# Binder edits against a diguanylate cyclase

The target is a diguanylate cyclase from Enterobacterales: MKDNSACSSSALLFLDGDNFKYINDTWGHAAGELVLIEVAKRLAEFAGNRYQTYRLGGDEFAMVLYGVHSEYEVQRICAALSQLFNRPFELHNGQRITISLSIVFALT

The starting minibinder: MVPATSMEIVPALGGERHALFLFRDEDGNRYVAFSPPDVPLSEVEEGVIRAVRLPRKNGKRRRRPVRVRLTREQVERMRAWLAR

Folding the sequences together gives this model.
């Protein structure tokens, strides 16, 4: 039984791909899955030990942010997360694929 | 109160002991409960937990938690997971 405390603040991020269908249609489902694996890797590395990252299925992910107290803090983190994907993914054959994510959040 | 028709346990990436519990209602709306803070066992045993509704497409800045009614099977699965 945990007390619900005002000093225990968190946010839930929901992240999904803007162009995963295009990537699958253009490069094939195998390439699409490699892109999703790289997305998961970048998100987990960003989260480190501070946050928790989840893959919900397909191109959908969630991240739980701990120790956040305002929408401004969450928006700054979302901006940093988006910047992780400015760098293209490079496949083993040298092809480069860019993906963007839409991020929405809820304070909890 | 939302009756959940299905539940999925989603372990955190990176192999930690954290999980996200993903619920659906009959209309396809999705709800999540997560740790930390841990999902209280007393709420699980009562069959009603707090969860956050996931948006389908549009962003929402702030959402109040909703109460999700668990089936007996869901209670048993969550209890078993939380006990490991």
């Amino acid at each position: 039984m945990k007390d619900n405390s005002a000093c225990s603040s968190s946010a839930l991020l929901f992240l999904d791909g803007d162009n995963f269908k295009y990537i699958n249609d253009t490069w094939g489902h195998a390439a699409g899955e490699l892109v999703l694996i790289e997305v998961a890797k970048r998100l987990a590395e960003f989260a480190g030990n501070r946050y928790q990252t989840y893959r919900l299925g397909g191109d959908e992910f969630a991240m739980v942010l701990y120790g956040v107290h305002s929408e401004y803090e969450v928006q700054r983190i979302c901006a940093a997360l988006s910047q992780l994907f400015n760098r293209p993914f490079e496949l083993h054959n040298g092809q480069r694929i860019t993906i963007s994510l839409s991020i929405v959040f809820a304070l909890t | 109160m939302v009756p959940a028709t299905s539940m999925e346990i989603v372990p955190a990436l990176g192999g930690e002991r954290h999980a996200l519990f993903l619920f659906r209602d009959e209309d396809g709306n999705r709800y999540v409960a997560f740790s930390p803070p841990d999902v209280p066992l007393s709420e699980v045993e009562e069959g009603v937990i707090r969860a956050v509704r996931l948006p389908r497409k549009n962003g929402k800045r702030r959402r109040r938690p909703v109460r999700v009614r668990l089936t007996r099977e869901q209670v048993e699965r969550m209890r078993a997971w939380l006990a490991r």

All structures and changes in binding here come from calculation, not experiment.

## Binder loops and the target's sheet

What happens with glutamine in place of the binder's Glu16, which hydrogen-bonds to target Gln52, and phenylalanine in place of its noncontacting Pro37?

Prediction: The mutant scores about level with the starting design, which remains the baseline. Phe37 grazes target Tyr66, while the Gln52 bond and Pro36's backbone bond to Tyr66 vanish, suggesting neither is essential.

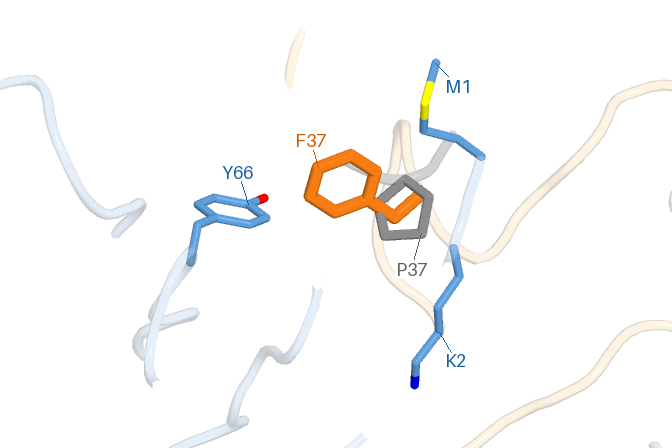
Phenylalanine in place of Pro37 near target Tyr66, with old side chains gray, new ones orange and target residues blue. In every panel, a dashed line is a polar contact in that particular model; the discussion ignores those that don't recur across predictions.

Ser35 brushes target Tyr66, and Arg61 brushes target Phe105 and Ala106. What if they become threonine and tyrosine, respectively?

Prediction: Computed affinity hardly moves, and the baseline stays. Thr35 grazes target Tyr54, and Tyr61 packs against target Val104, Phe105 and Ala106 without evident benefit.

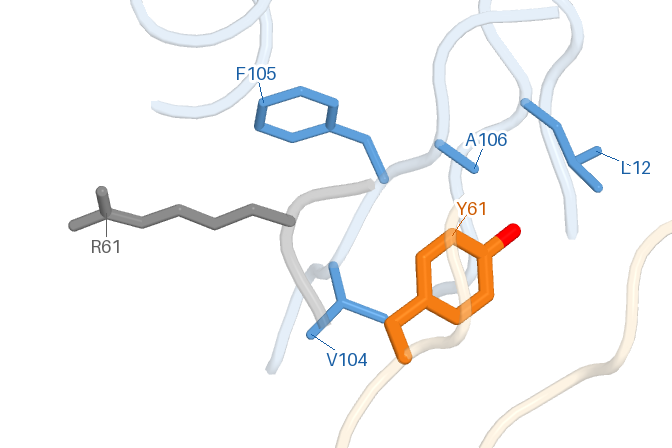
Tyrosine in place of Arg61 near target Val104, Phe105 and Ala106.

Val10, on the first strand, and loop residue Ala12 both rest against target Tyr54. How do alanine at 10 and leucine at 12 fare?

Prediction: The calculation strongly disfavors them and finds no reliable pose. Alanine may cover the ring too little, or leucine may crowd it.

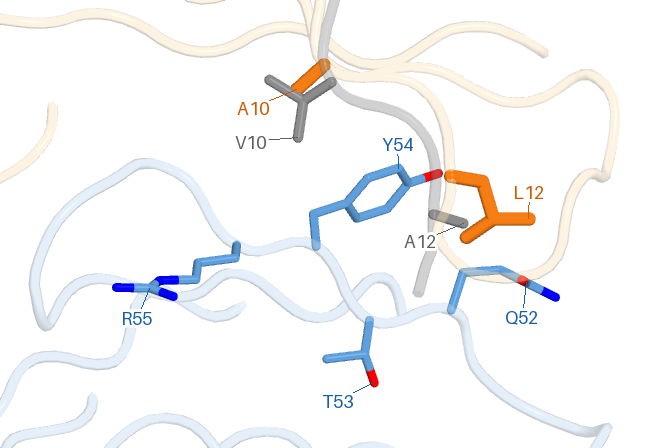
Alanine in place of Val10 and leucine in place of Ala12 near target Tyr54.

Val52 packs against target Leu12, while Ser35, Arg61 and Arg63 make only glancing contacts. What follows from proline at 35, alanine at 52, valine at 61 and lysine at 63?

Prediction: The mutant roughly ties and is not kept. Ala52 barely reaches target Leu12, the other three have no stable contact, and Pro36's bond disappears. These contacts seem dispensable here.

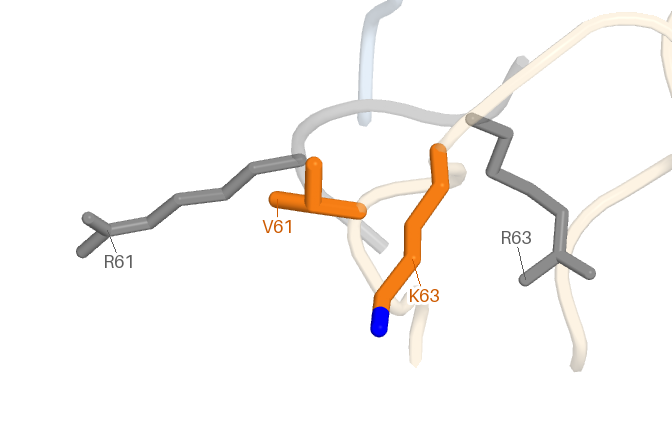
Valine in place of Arg61 and lysine in place of Arg63, with no target residue close enough to draw.

## Around target Tyr54

What about serine in place of Val10, against target Tyr54, and leucine in place of Pro36, whose backbone bonds to target Tyr66?

Prediction: Predicted affinity falls. Leu36 keeps the bond and Phe34 gains contact with Tyr54, but Ser10 only skims target Tyr54 and Arg55. Lost nonpolar packing is a likely cause.

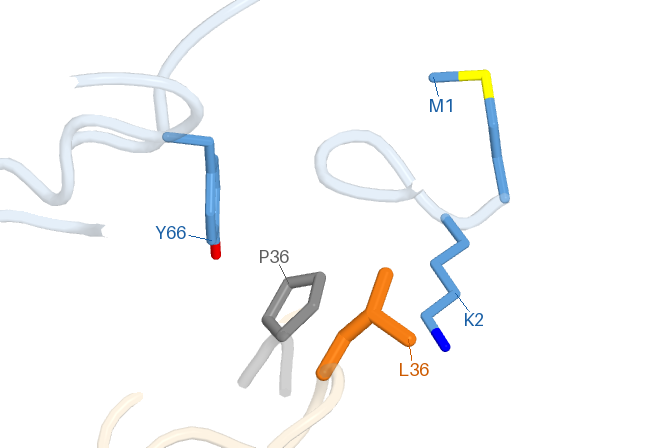
Leucine in place of Pro36 near target Tyr66.

Leu13 packs against target Ala40, Thr53 and Tyr54 and bonds to Thr53 backbone to backbone. Leu20 covers target Tyr54 and Leu56. What do alanine at 13 and methionine at 20 do?

Prediction: The modelled interface deteriorates. Met20 retains both partners, but Ala13 loses its contacts and Val10 leaves Tyr54. A larger side chain at 13 probably anchors this loop.

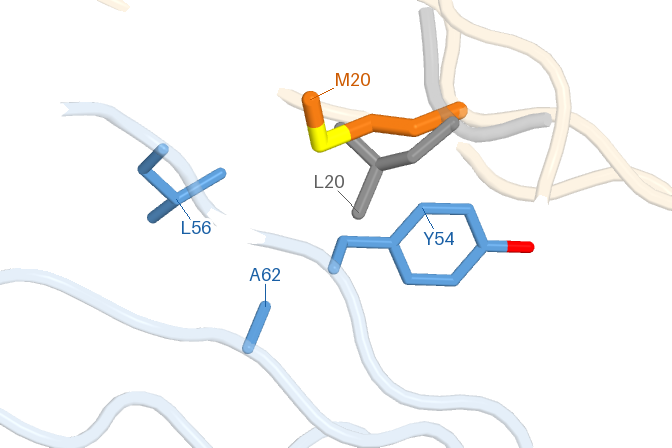
Methionine in place of Leu20 near target Tyr54 and Leu56.

How does the binder respond to isoleucine in place of Val10, against target Tyr54, and proline in place of Arg63, which grazes target Ala106 and Leu107?

Prediction: Predicted affinity rises, and this mutant becomes the baseline. Ile10 spans target Tyr54 and Leu56, Pro63 packs against target Val104 and Phe105, and Arg62 gains a salt bridge to target Glu71, although Leu13 leaves Tyr54. Broader nonpolar coverage and the bridge may both help.

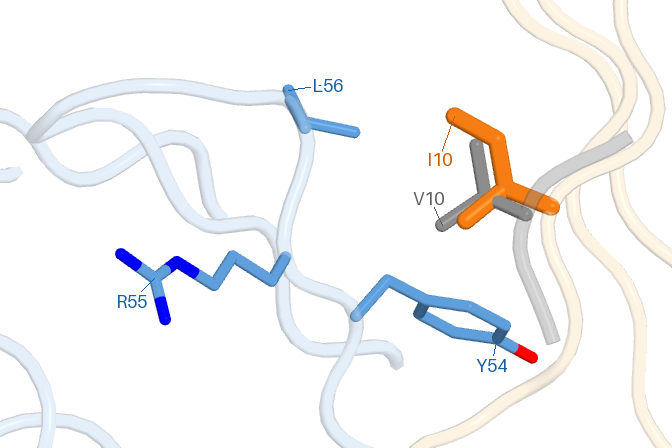
Isoleucine in place of Val10 near target Tyr54 and Leu56.

Pro11 and Gly14 graze target Tyr54 and Gln52, respectively; Phe34 packs against target Val64 and Thr108; Pro36 bonds to target Tyr66. What if they become leucine, histidine, tryptophan and tyrosine, in that order?

Prediction: The mutant is inferior by the score. Leu11 reaches target Leu56 and Trp34 adds target Leu12, but the pose shifts and Ile10 loses both partners. The added bulk may displace the binder.

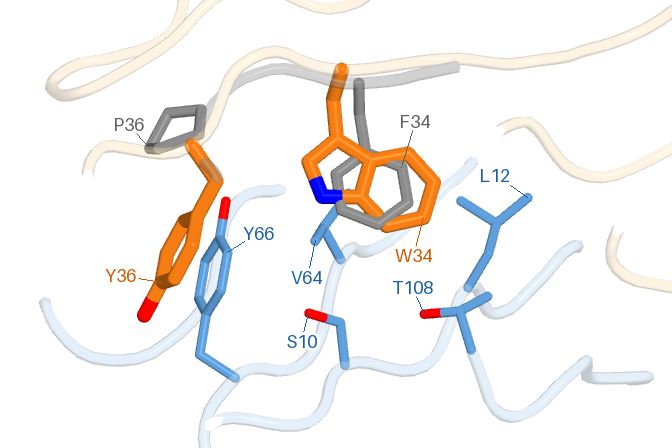
Tryptophan in place of Phe34 and tyrosine in place of Pro36 near target Leu12, Val64 and Tyr66.

Consider valine in place of Pro11 (near target Tyr54), phenylalanine in place of Leu13 (on target Ala40 and Thr53), arginine in place of Leu20 (on target Tyr54 and Leu56) and glutamate in place of Pro36 (bonded to target Tyr66). What results?

Prediction: This mutant comes out far behind, with no dependable pose. Burying arginine's charge in a nonpolar patch is one plausible cause.

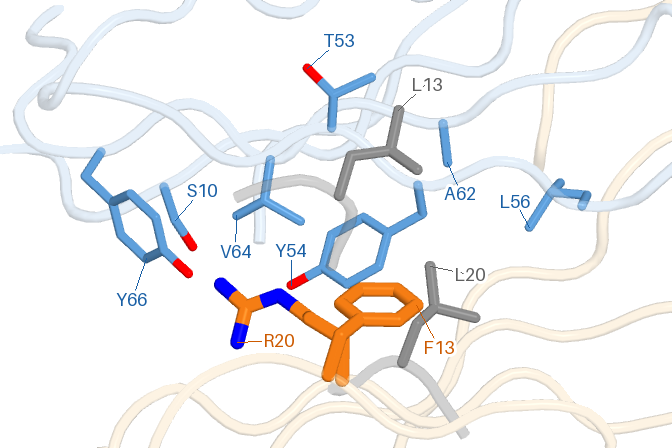
Phenylalanine in place of Leu13 and arginine in place of Leu20, overlaid on the baseline pose near target Thr53, Tyr54 and Leu56.

Pro11 grazes target Tyr54, Leu13 holds target Ala40 and Thr53, Phe34 covers target Val64 and Thr108, and Asn58 has no stable partner. What of alanine at 11, isoleucine at 13, leucine at 34 and glycine at 58?

Prediction: The modelled interface improves, and all four edits enter the baseline. Ile13 keeps the backbone bond and packs against Thr53 and Tyr54, while Leu34 retains Val64. Asp38 now hydrogen-bonds to target Tyr66 as Pro36 lets go, and Leu20 leaves target Leu56. The fit may be easier, though no single edit can be credited.

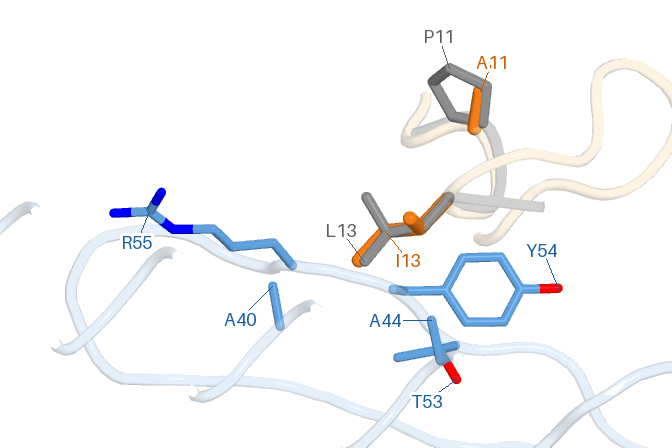
Isoleucine in place of Leu13 and alanine in place of Pro11 near target Thr53 and Tyr54.

## Target Tyr66, Glu71 and the C-terminal strand

Met7 has no stable contact, Val52 meets target Leu12, Arg62 pairs with target Glu71, and Pro63 covers target Val104 and Phe105. How do isoleucines at 7 and 52, lysine at 62 and arginine at 63 compare?

Prediction: The calculation disfavors them. Ile52 adds target Phe14 and Ala106, but Lys62 forms no bridge and Arg63 makes only light contact, losses that probably outweigh the gain.

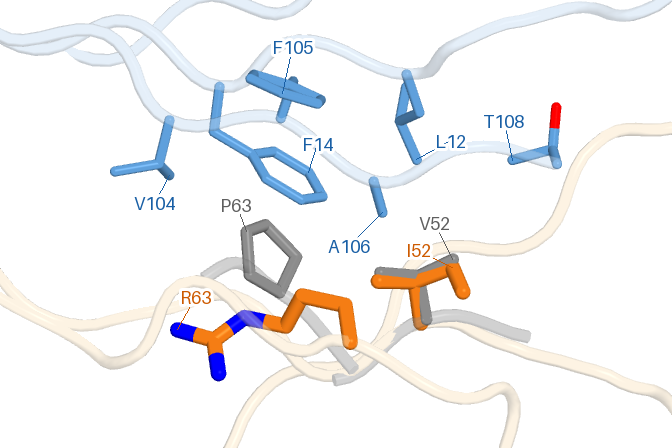
Isoleucine in place of Val52 and arginine in place of Pro63 near target Leu12, Phe14 and Phe105.

What comes of methionine in place of Asp38, bonded to target Tyr66, and asparagine in place of noncontacting Pro65?

Prediction: Predicted affinity falls sharply. Asn65 bonds to the backbone of target Leu107, but Met38 only brushes target Thr108, and Ile10 leaves target Tyr54. Methionine cannot replace aspartate's strong hydrogen-bond acceptor, which may matter.

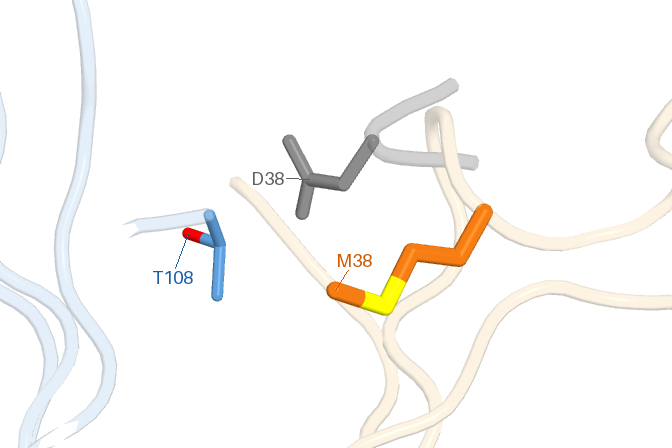
Methionine in place of Asp38 near target Thr108.

And asparagine in place of Pro65 with serine in place of Pro40, where neither proline has a stable target contact?

Prediction: The mutant comes out behind. Asn65 again bonds to target Leu107 and Ser40 stays free, so contacts do not explain the loss; the prolines may stiffen the binder. The milder drop hints that replacing Asp38 added to the previous one.

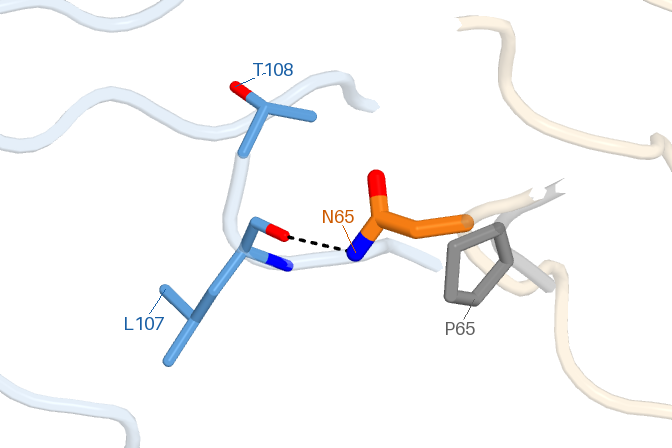
Asparagine in place of Pro65 near target Leu107 and Thr108.

Leu20, Asp38, Val52 and Arg62 contact target Tyr54, Tyr66, Leu12 and Glu71, respectively. What if they become aspartate, phenylalanine, alanine and leucine?

Prediction: The mutant is far inferior by the score and has no trustworthy pose. Charge on a nonpolar patch and the removal of two polar links are likelier causes than Ala52, tolerated earlier.

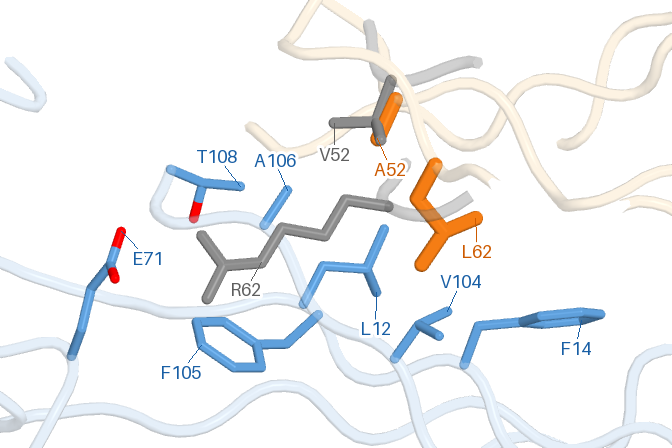
Leucine in place of Arg62 and alanine in place of Val52, overlaid on the baseline pose near target Glu71 and Leu12.

## Target Phe14 and the acidic residues

Leu41 has no stable partner, Val52 meets target Leu12, Leu54 meets target Phe14, and Lys57 forms salt bridges with target Asp16 and Asp59. What do glutamine at 41, phenylalanine at 52, tryptophan at 54 and asparagine at 57 bring?

Prediction: The modelled interface deteriorates greatly. Both aromatics gain contacts, Trp54 bonding to target Glu60, but the bridges vanish, the pose shifts, and Ile10 and Ala12 leave target Tyr54. Bulk and lost charge may both contribute.

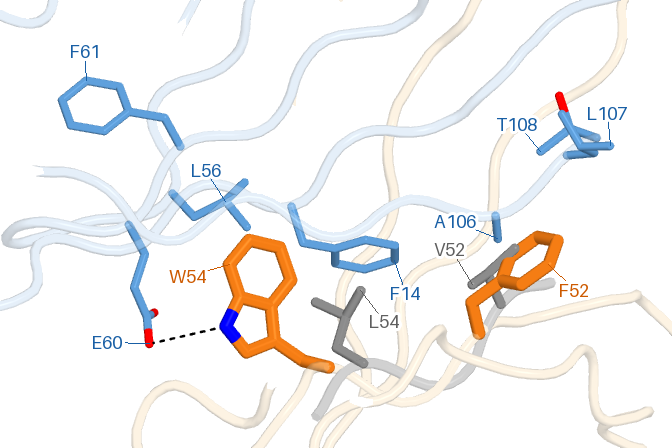
Phenylalanine in place of Val52 and tryptophan in place of Leu54 near target Phe14 and Glu60.

What follows from leucine in place of noncontacting Pro40 and glutamate in place of Arg62, the partner of target Glu71?

Prediction: Computed affinity falls steeply. Glu62 only skims target Val104 and Phe105, and the shifted binder loses the Ile10 and Ala12 contacts with target Tyr54. Repulsion from Glu71 is a plausible reason.

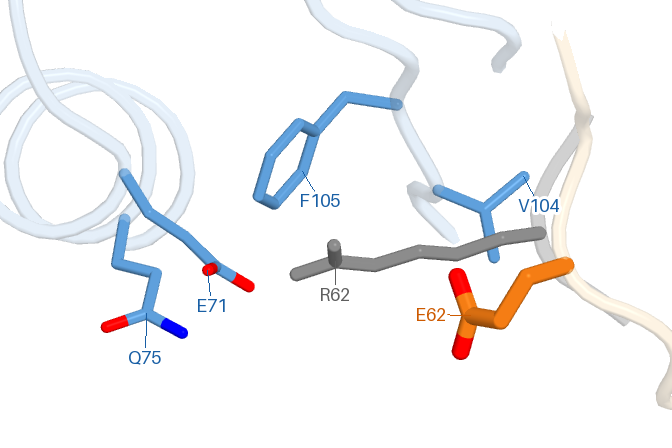
Glutamate in place of Arg62 near target Glu71, Val104 and Phe105.

Ala11 grazes target Tyr54, Pro40 has no stable partner, and Arg30 and Arg62 pair with target Glu60 and Glu71. How do tyrosine at 11, leucine at 30, valine at 40 and glutamate at 62 fare?

Prediction: They are heavily disfavored, and no convincing pose emerges. Removing both positive charges probably costs the binder its grip on the two glutamates.

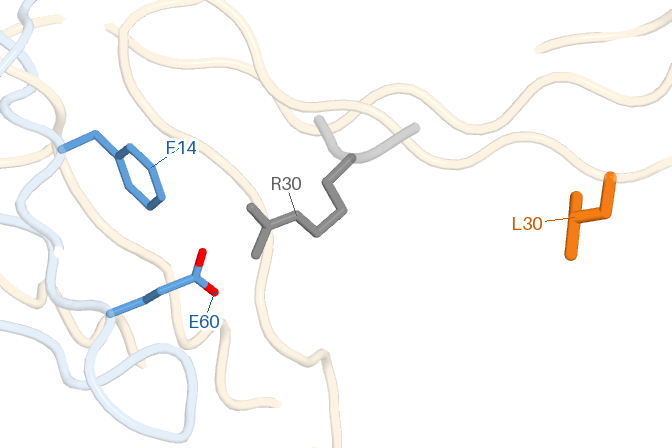
Leucine in place of Arg30, overlaid on the baseline pose near target Phe14 and Glu60.

Leu54 covers target Phe14, Lys57 pairs with target Asp16 and Asp59, Arg61 grazes target Val104, and Pro40 is free. What about asparagines at 54 and 61, serine at 57 and alanine at 40?

Prediction: The mutant comes out far behind. Asn54 still meets Phe14, and Asn61 bonds to target Gln75 and Ile103, but Ser57 has no partner. The pose shifts, breaking Ile13's bond to target Thr53. The missing salt bridges may be partly responsible.

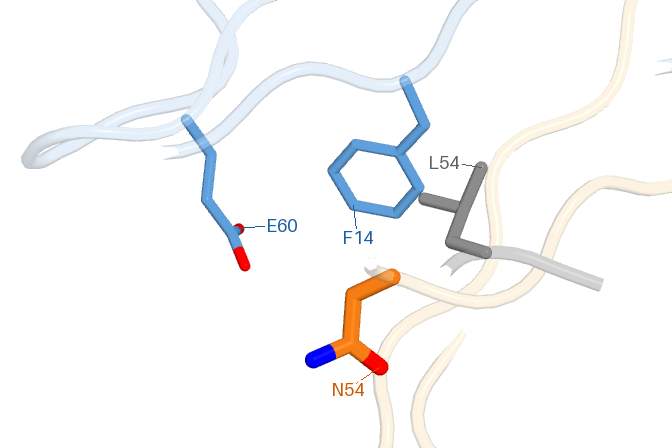
Asparagine in place of Leu54 near target Phe14 and Glu60.

## What the target wants

The best design, whose modelled interface is confident, carries Ile10, Ala11, Ile13, Leu34, Gly58 and Pro63: MVPATSMEIIAAIGGERHALFLFRDEDGNRYVALSPPDVPLSEVEEGVIRAVRLPRKGGKRRPRPVRVRLTREQVERMRAWLAR

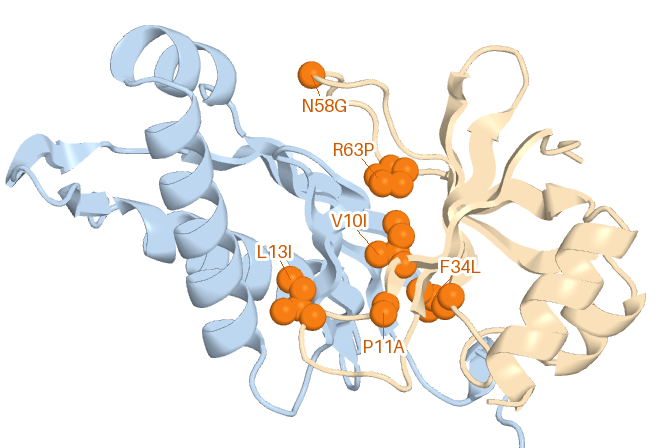
The final complex, target pale blue and binder pale orange, with changed side chains as orange spheres.

The predictions favor medium-sized nonpolar side chains around target Tyr54: binder Ile10, Ile13 and Leu20, beside a small Ala12, with Ile13 bonded to the backbone of target Thr53. Binder Val32, Leu34, Val52, Leu54, Pro55 and Pro63 cover target Leu12, Phe14, Val64, Val104 and Phe105.

They also favor positive charges facing the target's acids: Arg30 for Glu60, Lys57 for Asp16 and Asp59, and Arg62 for Glu71. Binder Asp38 supplies an acceptor for target Tyr66.

Mutants that shrink 10 or 13, put charge at 20, remove salt bridges, replace Pro40 or Pro65, or add bulky aromatics at 34, 52 or 54 are disfavored by the calculation. Because edits always came in groups, each position's role remains an inference.